# A helical minibinder against GrpE

Our target is the protein GrpE from Atribacterota: MARQKEDEINKDGDMKMNNQKEEPKVINENETLGCDEISIEELKNTCEEYRNTAEEYKKKSEEYLKNLKSLKAEFENYRKRETQYRESFIKSSNRDLILKLLPVMDDMDNAILESKKNEVHQSYIEGAELIYRKLLNILEKEGVRQITTLGEKFDPKYHEAMMTISSPDYEDYAIVDELRKGYVLNEEVLRAAQVSVNRWDKNEKER

Our starting binder has this sequence: MEEKKLIKILEKALKKIEEAYEEIKKFKERIKKFPDGDSGSDSKPKRQLRILDDIIKELEDIIKLLKRFLRRLRRRRRR

In silico complex, binder last:
Amino acid sequence: MARQKEDEINKDGDMKMNNQKEEPKVINENETLGCDEISIEELKNTCEEYRNTAEEYKKKSEEYLKNLKSLKAEFENYRKRETQYRESFIKSSNRDLILKLLPVMDDMDNAILESKKNEVHQSYIEGAELIYRKLLNILEKEGVRQITTLGEKFDPKYHEAMMTISSPDYEDYAIVDELRKGYVLNEEVLRAAQVSVNRWDKNEKER
Amino acid sequence: MEEKKLIKILEKALKKIEEAYEEIKKFKERIKKFPDGDSGSDSKPKRQLRILDDIIKELEDIIKLLKRFLRRLRRRRRR
């Protein structure tokens, strides 16, 4: 590492205030003695050394600045990655928390279904439906929606066929029953809906 | 008789809701330990904390409602 000998001082007494120096001044050799020719050559060599040293310091300064900019960029990239990691952790953890609420939705669905089957007092059914709706609103505020099943054709992206039936009353691949609700979070399927699917194959009649 | 089945299903749901509620509170406490950085304003962790607070409050309200509903169902069963 080169050291600057007098980088900060351009003011070795001759100053700069009323500088009488003038470049490049050649003093007339006939003024006195020939020592000025030797002194002029030594001054040229000294100026060239200082110029070369200044160029080296300039190059090192530019190199250090470039290295500092590179280090700053690396640090900013590191911080960006840490921020993205924290955001990904939060997103994944929210997804896991929503998944824990889905079995509650299933229990509430079963409670409402059993109450309707057994003709339990209507006020109890309405109470259970109110609680179900409040839970569903929490999920919807987080971007969750229920997967559409009845009246749709089976789509393996959204539905899981748990049973098949064969009936001429339905189209092939029609969803005829919903066994468990499915849910989507934004654009990602959290849980496929479990359904019963109609498979109507005319070749079954020929068997 | 069938009110007994409804009570059991609702008790199961309440327990699961209370478990989810506690998990959300634990997650909130973990997020509070994230460094704030120097935003001093609306950073993503602080916004997430406010969202979690709203969910926690809504779950608390649902838990209270479900407990009242269960008490009414149990009272009628005793008659």

The site is a long, mostly helical stretch of GrpE, and the binder lays two helices along it. At one end, the loop between those helices meets target Arg86, Phe89 and Ile90. The first helix runs past target Leu97, Val104, Asp107 and Ala111, while the second follows Ile138, Leu135 and Ile131 toward Tyr124. The binder has 79 residues, so any higher number you hear belongs to the target, and every mutation is in the binder.

All the structures are computed, as is every verdict on whether binding rises, falls or holds; nothing here is measured. Each step starts from the best design so far.

Step 1. Owing to Ile55His and Ile62Met, the complex is predicted to weaken. Ile55 rests against target Ile138 and Glu142; histidine adds a hydrogen bond to Glu142 but lets go of Ile138. Met62 touches the same Lys134 and Leu135 as the isoleucine it replaces. Elsewhere, some contacts form and others break, including the hydrogen bond from binder Gln48 to target Asn94. Giving up nonpolar contact for an exposed polar bond may be a poor trade, but we cannot separate the two mutations. We keep the starting design.

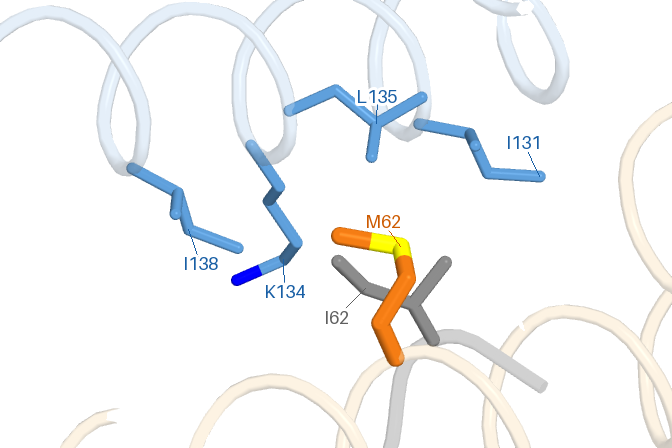
Ile62Met beside target Ile131, Lys134, Leu135 and Ile138, with the old side chain in gray, the new one in orange and the target's residues in blue. Throughout, dashed lines are the polar contacts of just the one model drawn; the description keeps to bonds found in a majority of the models.

Step 2. Relative to the best design so far, the variant with Ile9Tyr and Gly37Ala is predicted to bind far better. Tyr9 keeps the isoleucine's contacts with target Ala111 and Glu114 and also reaches Asn110. Binder Ala13 now meets Met108 and Phe69 meets Ala128, although Lys12 loses its salt bridge to Asp107. Position 37, in the loop, has no lasting contact with the target either way. The ring may cover more surface, or alanine may make the loop less floppy, and either could contribute. Both mutations go forward.

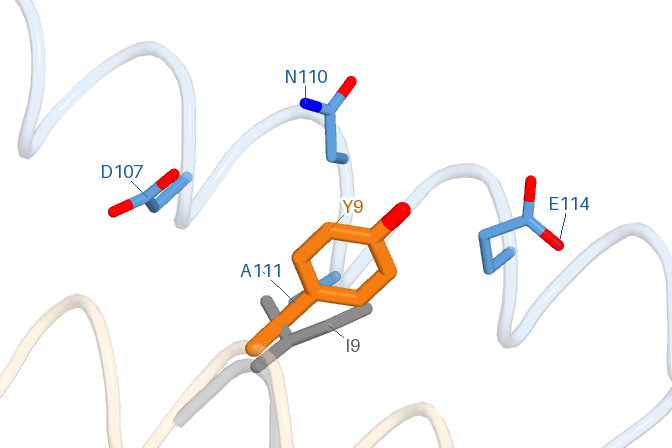
Ile9Tyr with target Asp107, Asn110, Ala111 and Glu114.

Step 3. The pair Lys16Leu and Gln48Trp is expected to be highly detrimental to binding. The model cannot place this variant reliably, so we can only ask what the old residues do. Lys16 lies across target Pro103 and Val104 and forms a salt bridge with Asp107, while Gln48 touches Ile90 and hydrogen-bonds to Asn94. Leucine has no charge to offer, and tryptophan may be too bulky for the glutamine's place. We take neither.

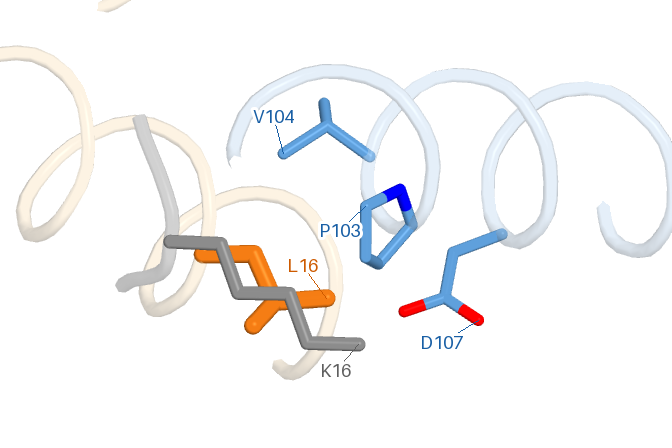
Lys16Leu with target Pro103, Val104 and Asp107.

Step 4. Introduced into this binder, Lys57Arg is predicted to be a neutral change. Although position 57 is on the second helix, neither side chain stays in touch with the target. The swap also preserves the positive charge, so there is little reason to expect a difference. Lys57 stays.

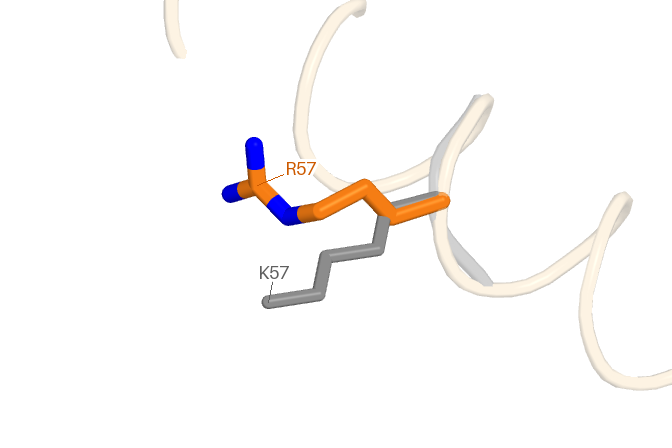
Lys57Arg, with no target residue near enough to be drawn.

Step 5. Here's my read on Glu23Ile with Leu66Lys: a large loss in predicted affinity. No dependable model of the complex emerges. Before the change, Glu23 lies against target Lys100, a partner of opposite charge, and Leu66 against Ile131. We have made an acidic position greasy and put a charge on a hydrophobic contact. Burying that lysine could be costly, though this step does not isolate it. We drop both.

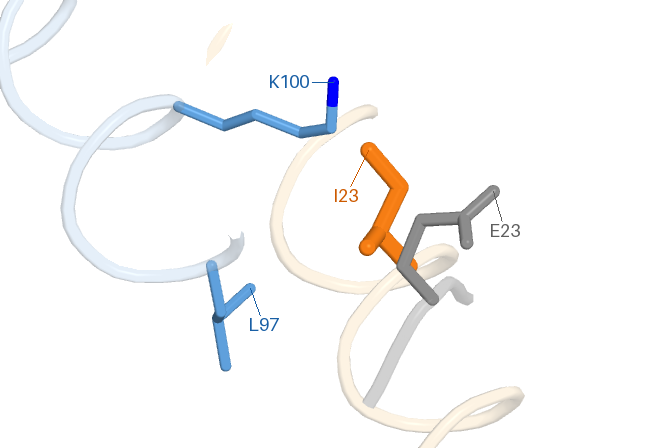
Glu23Ile with target Leu97 and Lys100.

Step 6. With Lys16Arg and Ile55Tyr, the complex is expected to hold about as well as before. Arginine reproduces the lysine's contacts with target Pro103 and Val104, along with the salt bridge to Asp107. Tyr55 hydrogen-bonds to Glu142 and, unlike the histidine in step 1, keeps hold of Ile138. These positions seem to accept substitutes that preserve the existing contacts, but the extra bond brings no evident gain. The best design so far is unchanged.

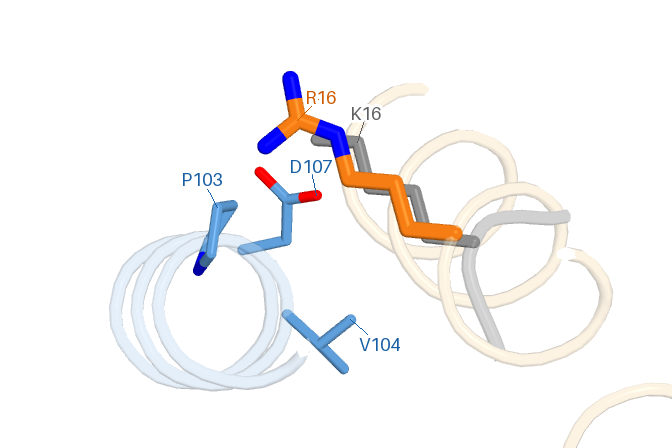
Lys16Arg with target Pro103, Val104 and Asp107.

Step 7. Compared with the best design so far, the Leu73Ile variant is predicted to bind better. Both side chains, late in the second helix, sit against target Tyr124. Binder Leu6 now touches that tyrosine too, while Arg76 loses its hydrogen bond to it. Perhaps the different branching lets the two helices settle more snugly around the ring, though the contacts alone do not clearly explain the gain. We carry Ile73 forward.

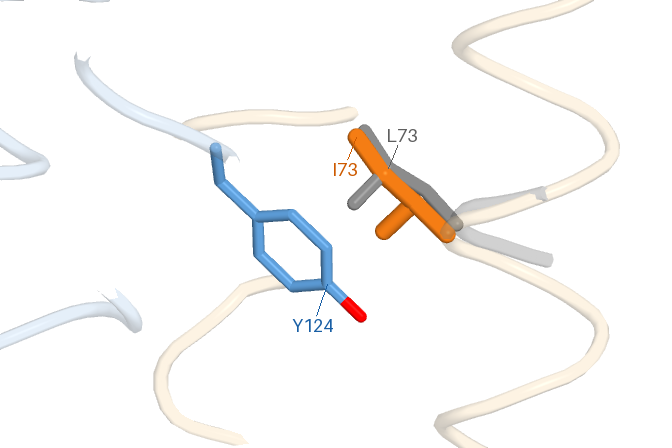
Leu73Ile beside target Tyr124.

Step 8. Ala13Arg together with Leu66Ile is expected to do great harm to binding. Arg13 makes a salt bridge with target Asp107 but gives up the alanine's contact with Met108. Ile66 leaves Ile131 and only grazes Tyr124. The whole binder shifts, and its Leu6 slides from Ala111 and Tyr124 toward Glu114 and Asn118. I suspect that a long side chain does not fit where alanine sits, although reshaping position 66 could also be responsible. Neither is kept.

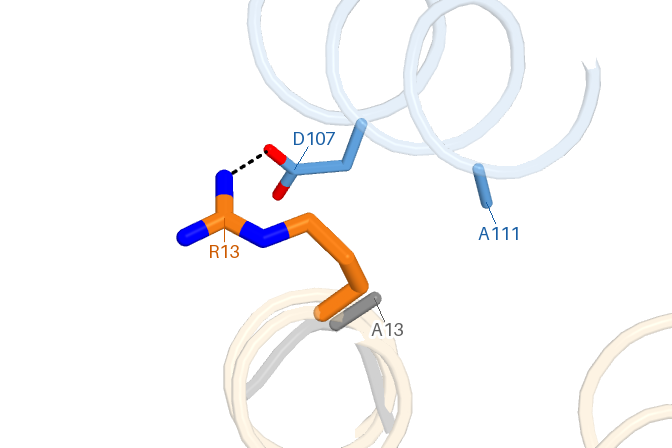
Ala13Arg with target Asp107 and Ala111, the old binder laid onto the new pose.

Step 9. In this binder, Leu6Asn is a predicted setback. Near the start of the first helix, leucine bridges target Ala111 and Tyr124. Asparagine abandons both, touching Glu114 and hydrogen-bonding to Ser115 instead, and binder Glu3 also comes away from Tyr124. Since this is a single mutation, we can reasonably infer that nonpolar packing is worth more here than the new hydrogen bond. We stay with leucine.

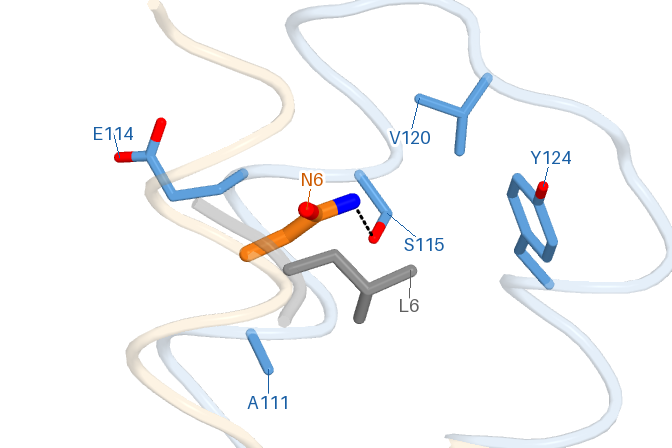
Leu6Asn among target Ala111, Glu114, Ser115, Val120 and Tyr124.

Step 10. My read on Glu2Thr with Phe34Tyr is that the computed affinity falls a long way. Thr2 touches target Asn118 just as the glutamate does. In the binder's loop, however, Phe34 nestles against Arg86, Phe89 and Ile90, and tyrosine retains only Arg86. Neighboring Pro35 also loses its contact with Arg86. The added hydroxyl may sit badly on this largely nonpolar patch, but we cannot rule out a cost from Thr2. We set both aside.

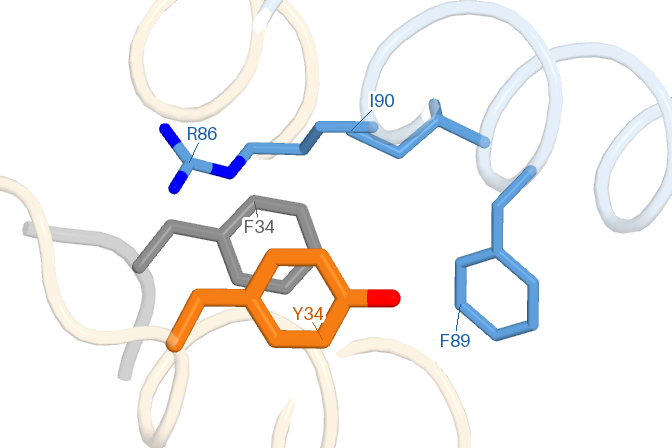
Phe34Tyr with target Arg86, Phe89 and Ile90.

Step 11. Owing to Ala13Lys and Leu65Asn, the modelled complex weakens drastically. Its arrangement is too uncertain for us to read new contacts. In the best design so far, Ala13 sits against target Met108, and Leu65 spans Leu130, Ile131 and Lys134. Lysine, like the arginine in step 8, may crowd position 13, while asparagine removes a hydrophobic side chain and is a poor helix former. Either could account for the result, and neither goes forward.

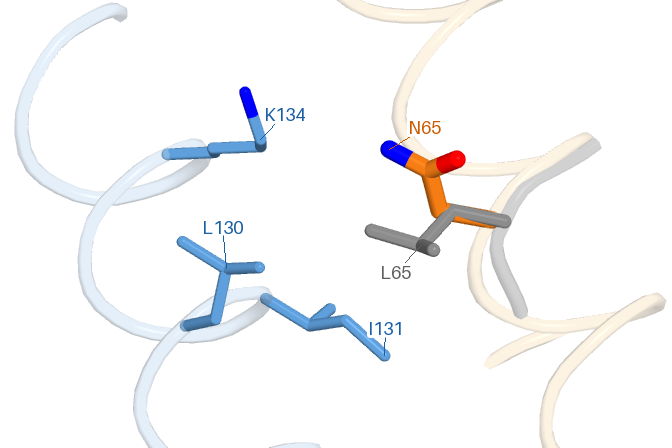
Leu65Asn with target Leu130, Ile131 and Lys134, the variant laid onto the earlier design's pose.

Step 12. Relative to the best design so far, the Phe34Gln variant is predicted to bind far worse. Glutamine holds none of the phenylalanine's contacts. The loss spreads to the first helix, where binder Phe27 and Arg30 part from target Phe89, and Ile31 from Ile90. A new salt bridge between binder Glu23 and target Lys100 does not compensate. With only one residue changed, this suggests that Phe34 anchors this whole end of the interface, and we retain it.

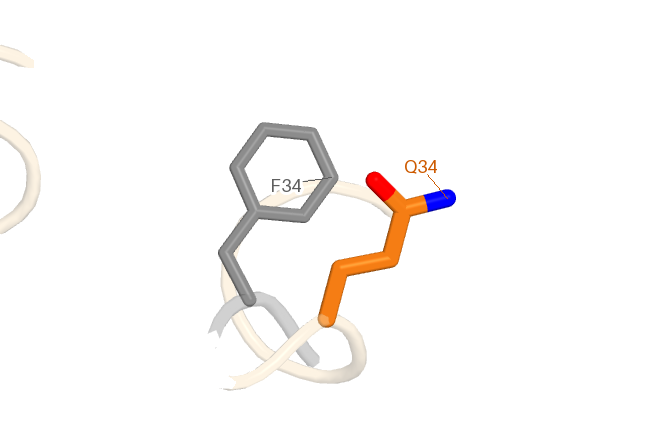
Phe34Gln, the old binder laid onto the new pose, with no target residue near enough to be drawn.

Step 13. Phe34Met is expected to be strongly detrimental to binding. Methionine still reaches target Arg86 and Phe89 but misses Ile90, and binder Pro35 trades its packing on Arg86 for a backbone hydrogen bond. At the far end, Leu6 loses Ala111 and Phe69 loses Ala128. So being hydrophobic is apparently not enough. All three replacements at position 34 lose Ile90, which suggests that the shape of the plain phenyl ring matters. Phe34 remains.

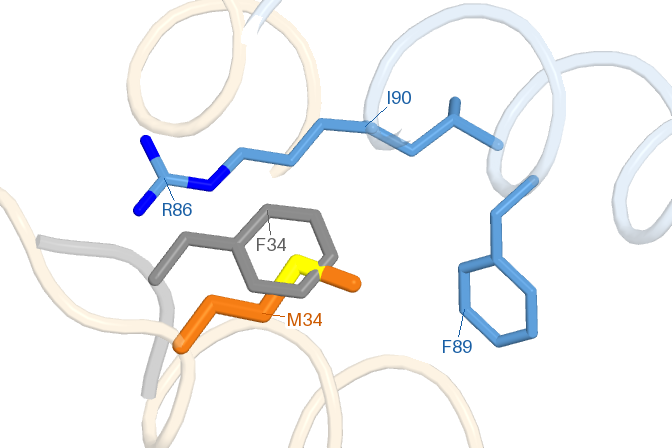
Phe34Met with target Arg86, Phe89 and Ile90.

Step 14. Introduced together, Tyr9Leu and Asp36Glu are predicted to be neutral for binding. Leucine keeps target Ala111 and Glu114 but no longer reaches Asn110. In the loop, where Asp36 only brushes Arg86, the longer glutamate forms a salt bridge with it and a hydrogen bond to target Thr83. A loss and a gain may cancel, or both may be small, so we cannot say that position 9 needs a ring. We continue with Tyr9 and Asp36.

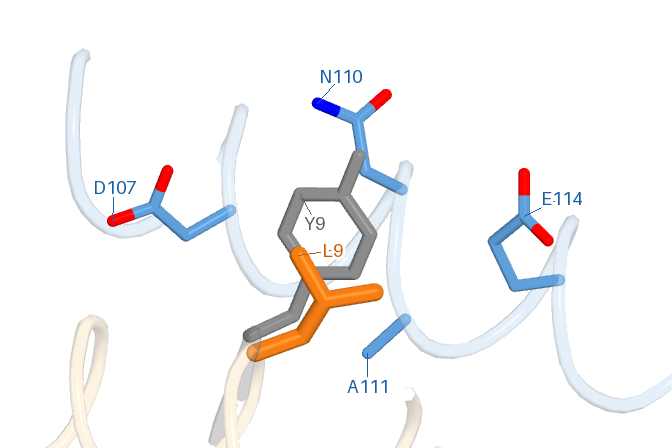
Tyr9Leu with target Asp107, Asn110, Ala111 and Glu114.

Step 15. Here's how I read Ile17Leu with Gln48Gly: a steep drop in predicted affinity. Leu17 meets the same target Val104 and Leu135 as isoleucine. Glycine loses both the contact with Ile90 and the hydrogen bond to Asn94, and binder Phe34 also slips off Ile90. Because glycine tends to loosen a helix as well, it is the likelier cause, though it is not tested alone. We discard the pair.

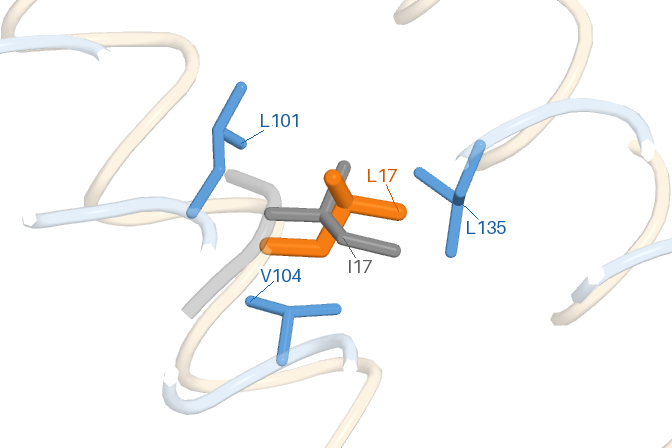
Ile17Leu with target Leu101, Val104 and Leu135.

Step 16. Owing to Leu6Phe and Phe69Leu, the complex is predicted to strengthen. Phe6 keeps target Ala111 and Tyr124 and extends to Ser115, Val120 and Ala128. Leu69 holds on to Tyr124 and Gly127 but gives up Ala128. In effect, a ring moves from one binder helix to the other, and the smaller leucine may make room for it. Along the first helix, Ala13 gains a backbone hydrogen bond to target Asp107, while Lys16 loses Val104 and Ile17 loses Leu135. The credit belongs to the pair, and we keep both.

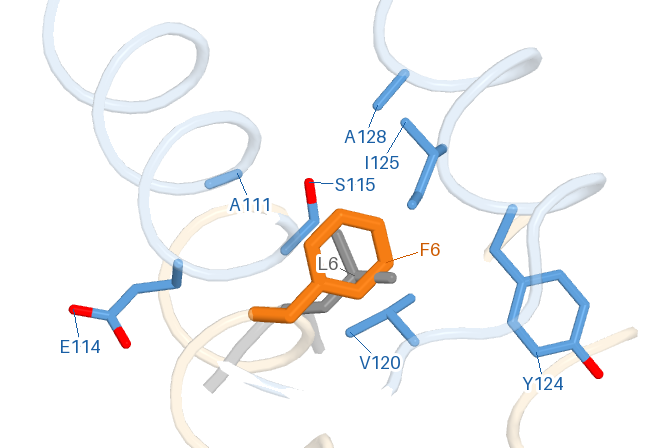
Leu6Phe among target Ala111, Glu114, Ser115, Val120, Tyr124, Ile125 and Ala128.

That gives us the best design overall, which carries Leu6Phe, Ile9Tyr, Gly37Ala, Phe69Leu and Leu73Ile. It is predicted to bind far better than the starting design, and its interface is modelled with confidence.

Its sequence is: MEEKKFIKYLEKALKKIEEAYEEIKKFKERIKKFPDADSGSDSKPKRQLRILDDIIKELEDIIKLLKRLLRRIRRRRRR

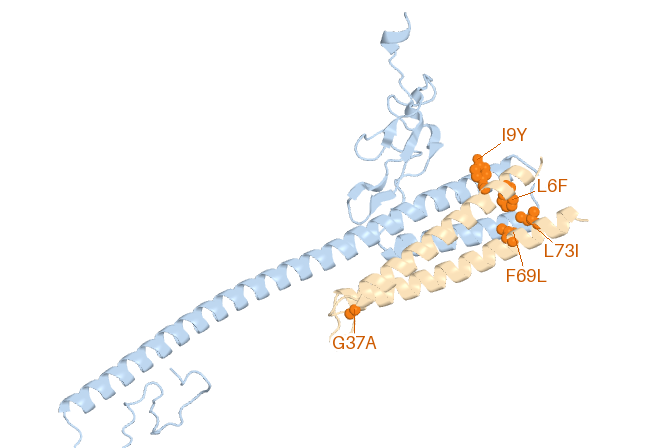
The whole final complex, with the target in pale blue, the binder in pale orange and the side chains that differ from the start as orange spheres.

So what does this target want? The predictions favor a hydrophobic anchor at each end of the site. At one end, that means binder Phe34 against target Arg86, Phe89 and Ile90, where neither glutamine nor methionine can stand in. At the other, it means nonpolar packing around target Tyr124, best supplied here by Phe6 paired with Leu69, plus Ile73. Nearby, position 9 takes tyrosine, or perhaps leucine, over Ala111 and Glu114.

Between the anchors, the evidence comes mostly from paired mutations and is less certain. The predictions favor a small residue at 13 against Met108, leucines at 65 and 66 against Ile131, and a side chain at 55 that keeps touching Ile138. They also favor lysine or arginine at 16 for Asp107, and glutamine at 48 for Ile90 and Asn94.

What they argue against is putting polar or charged groups on the hydrophobic contacts, crowding position 13, and giving up close packing for a new hydrogen bond or salt bridge.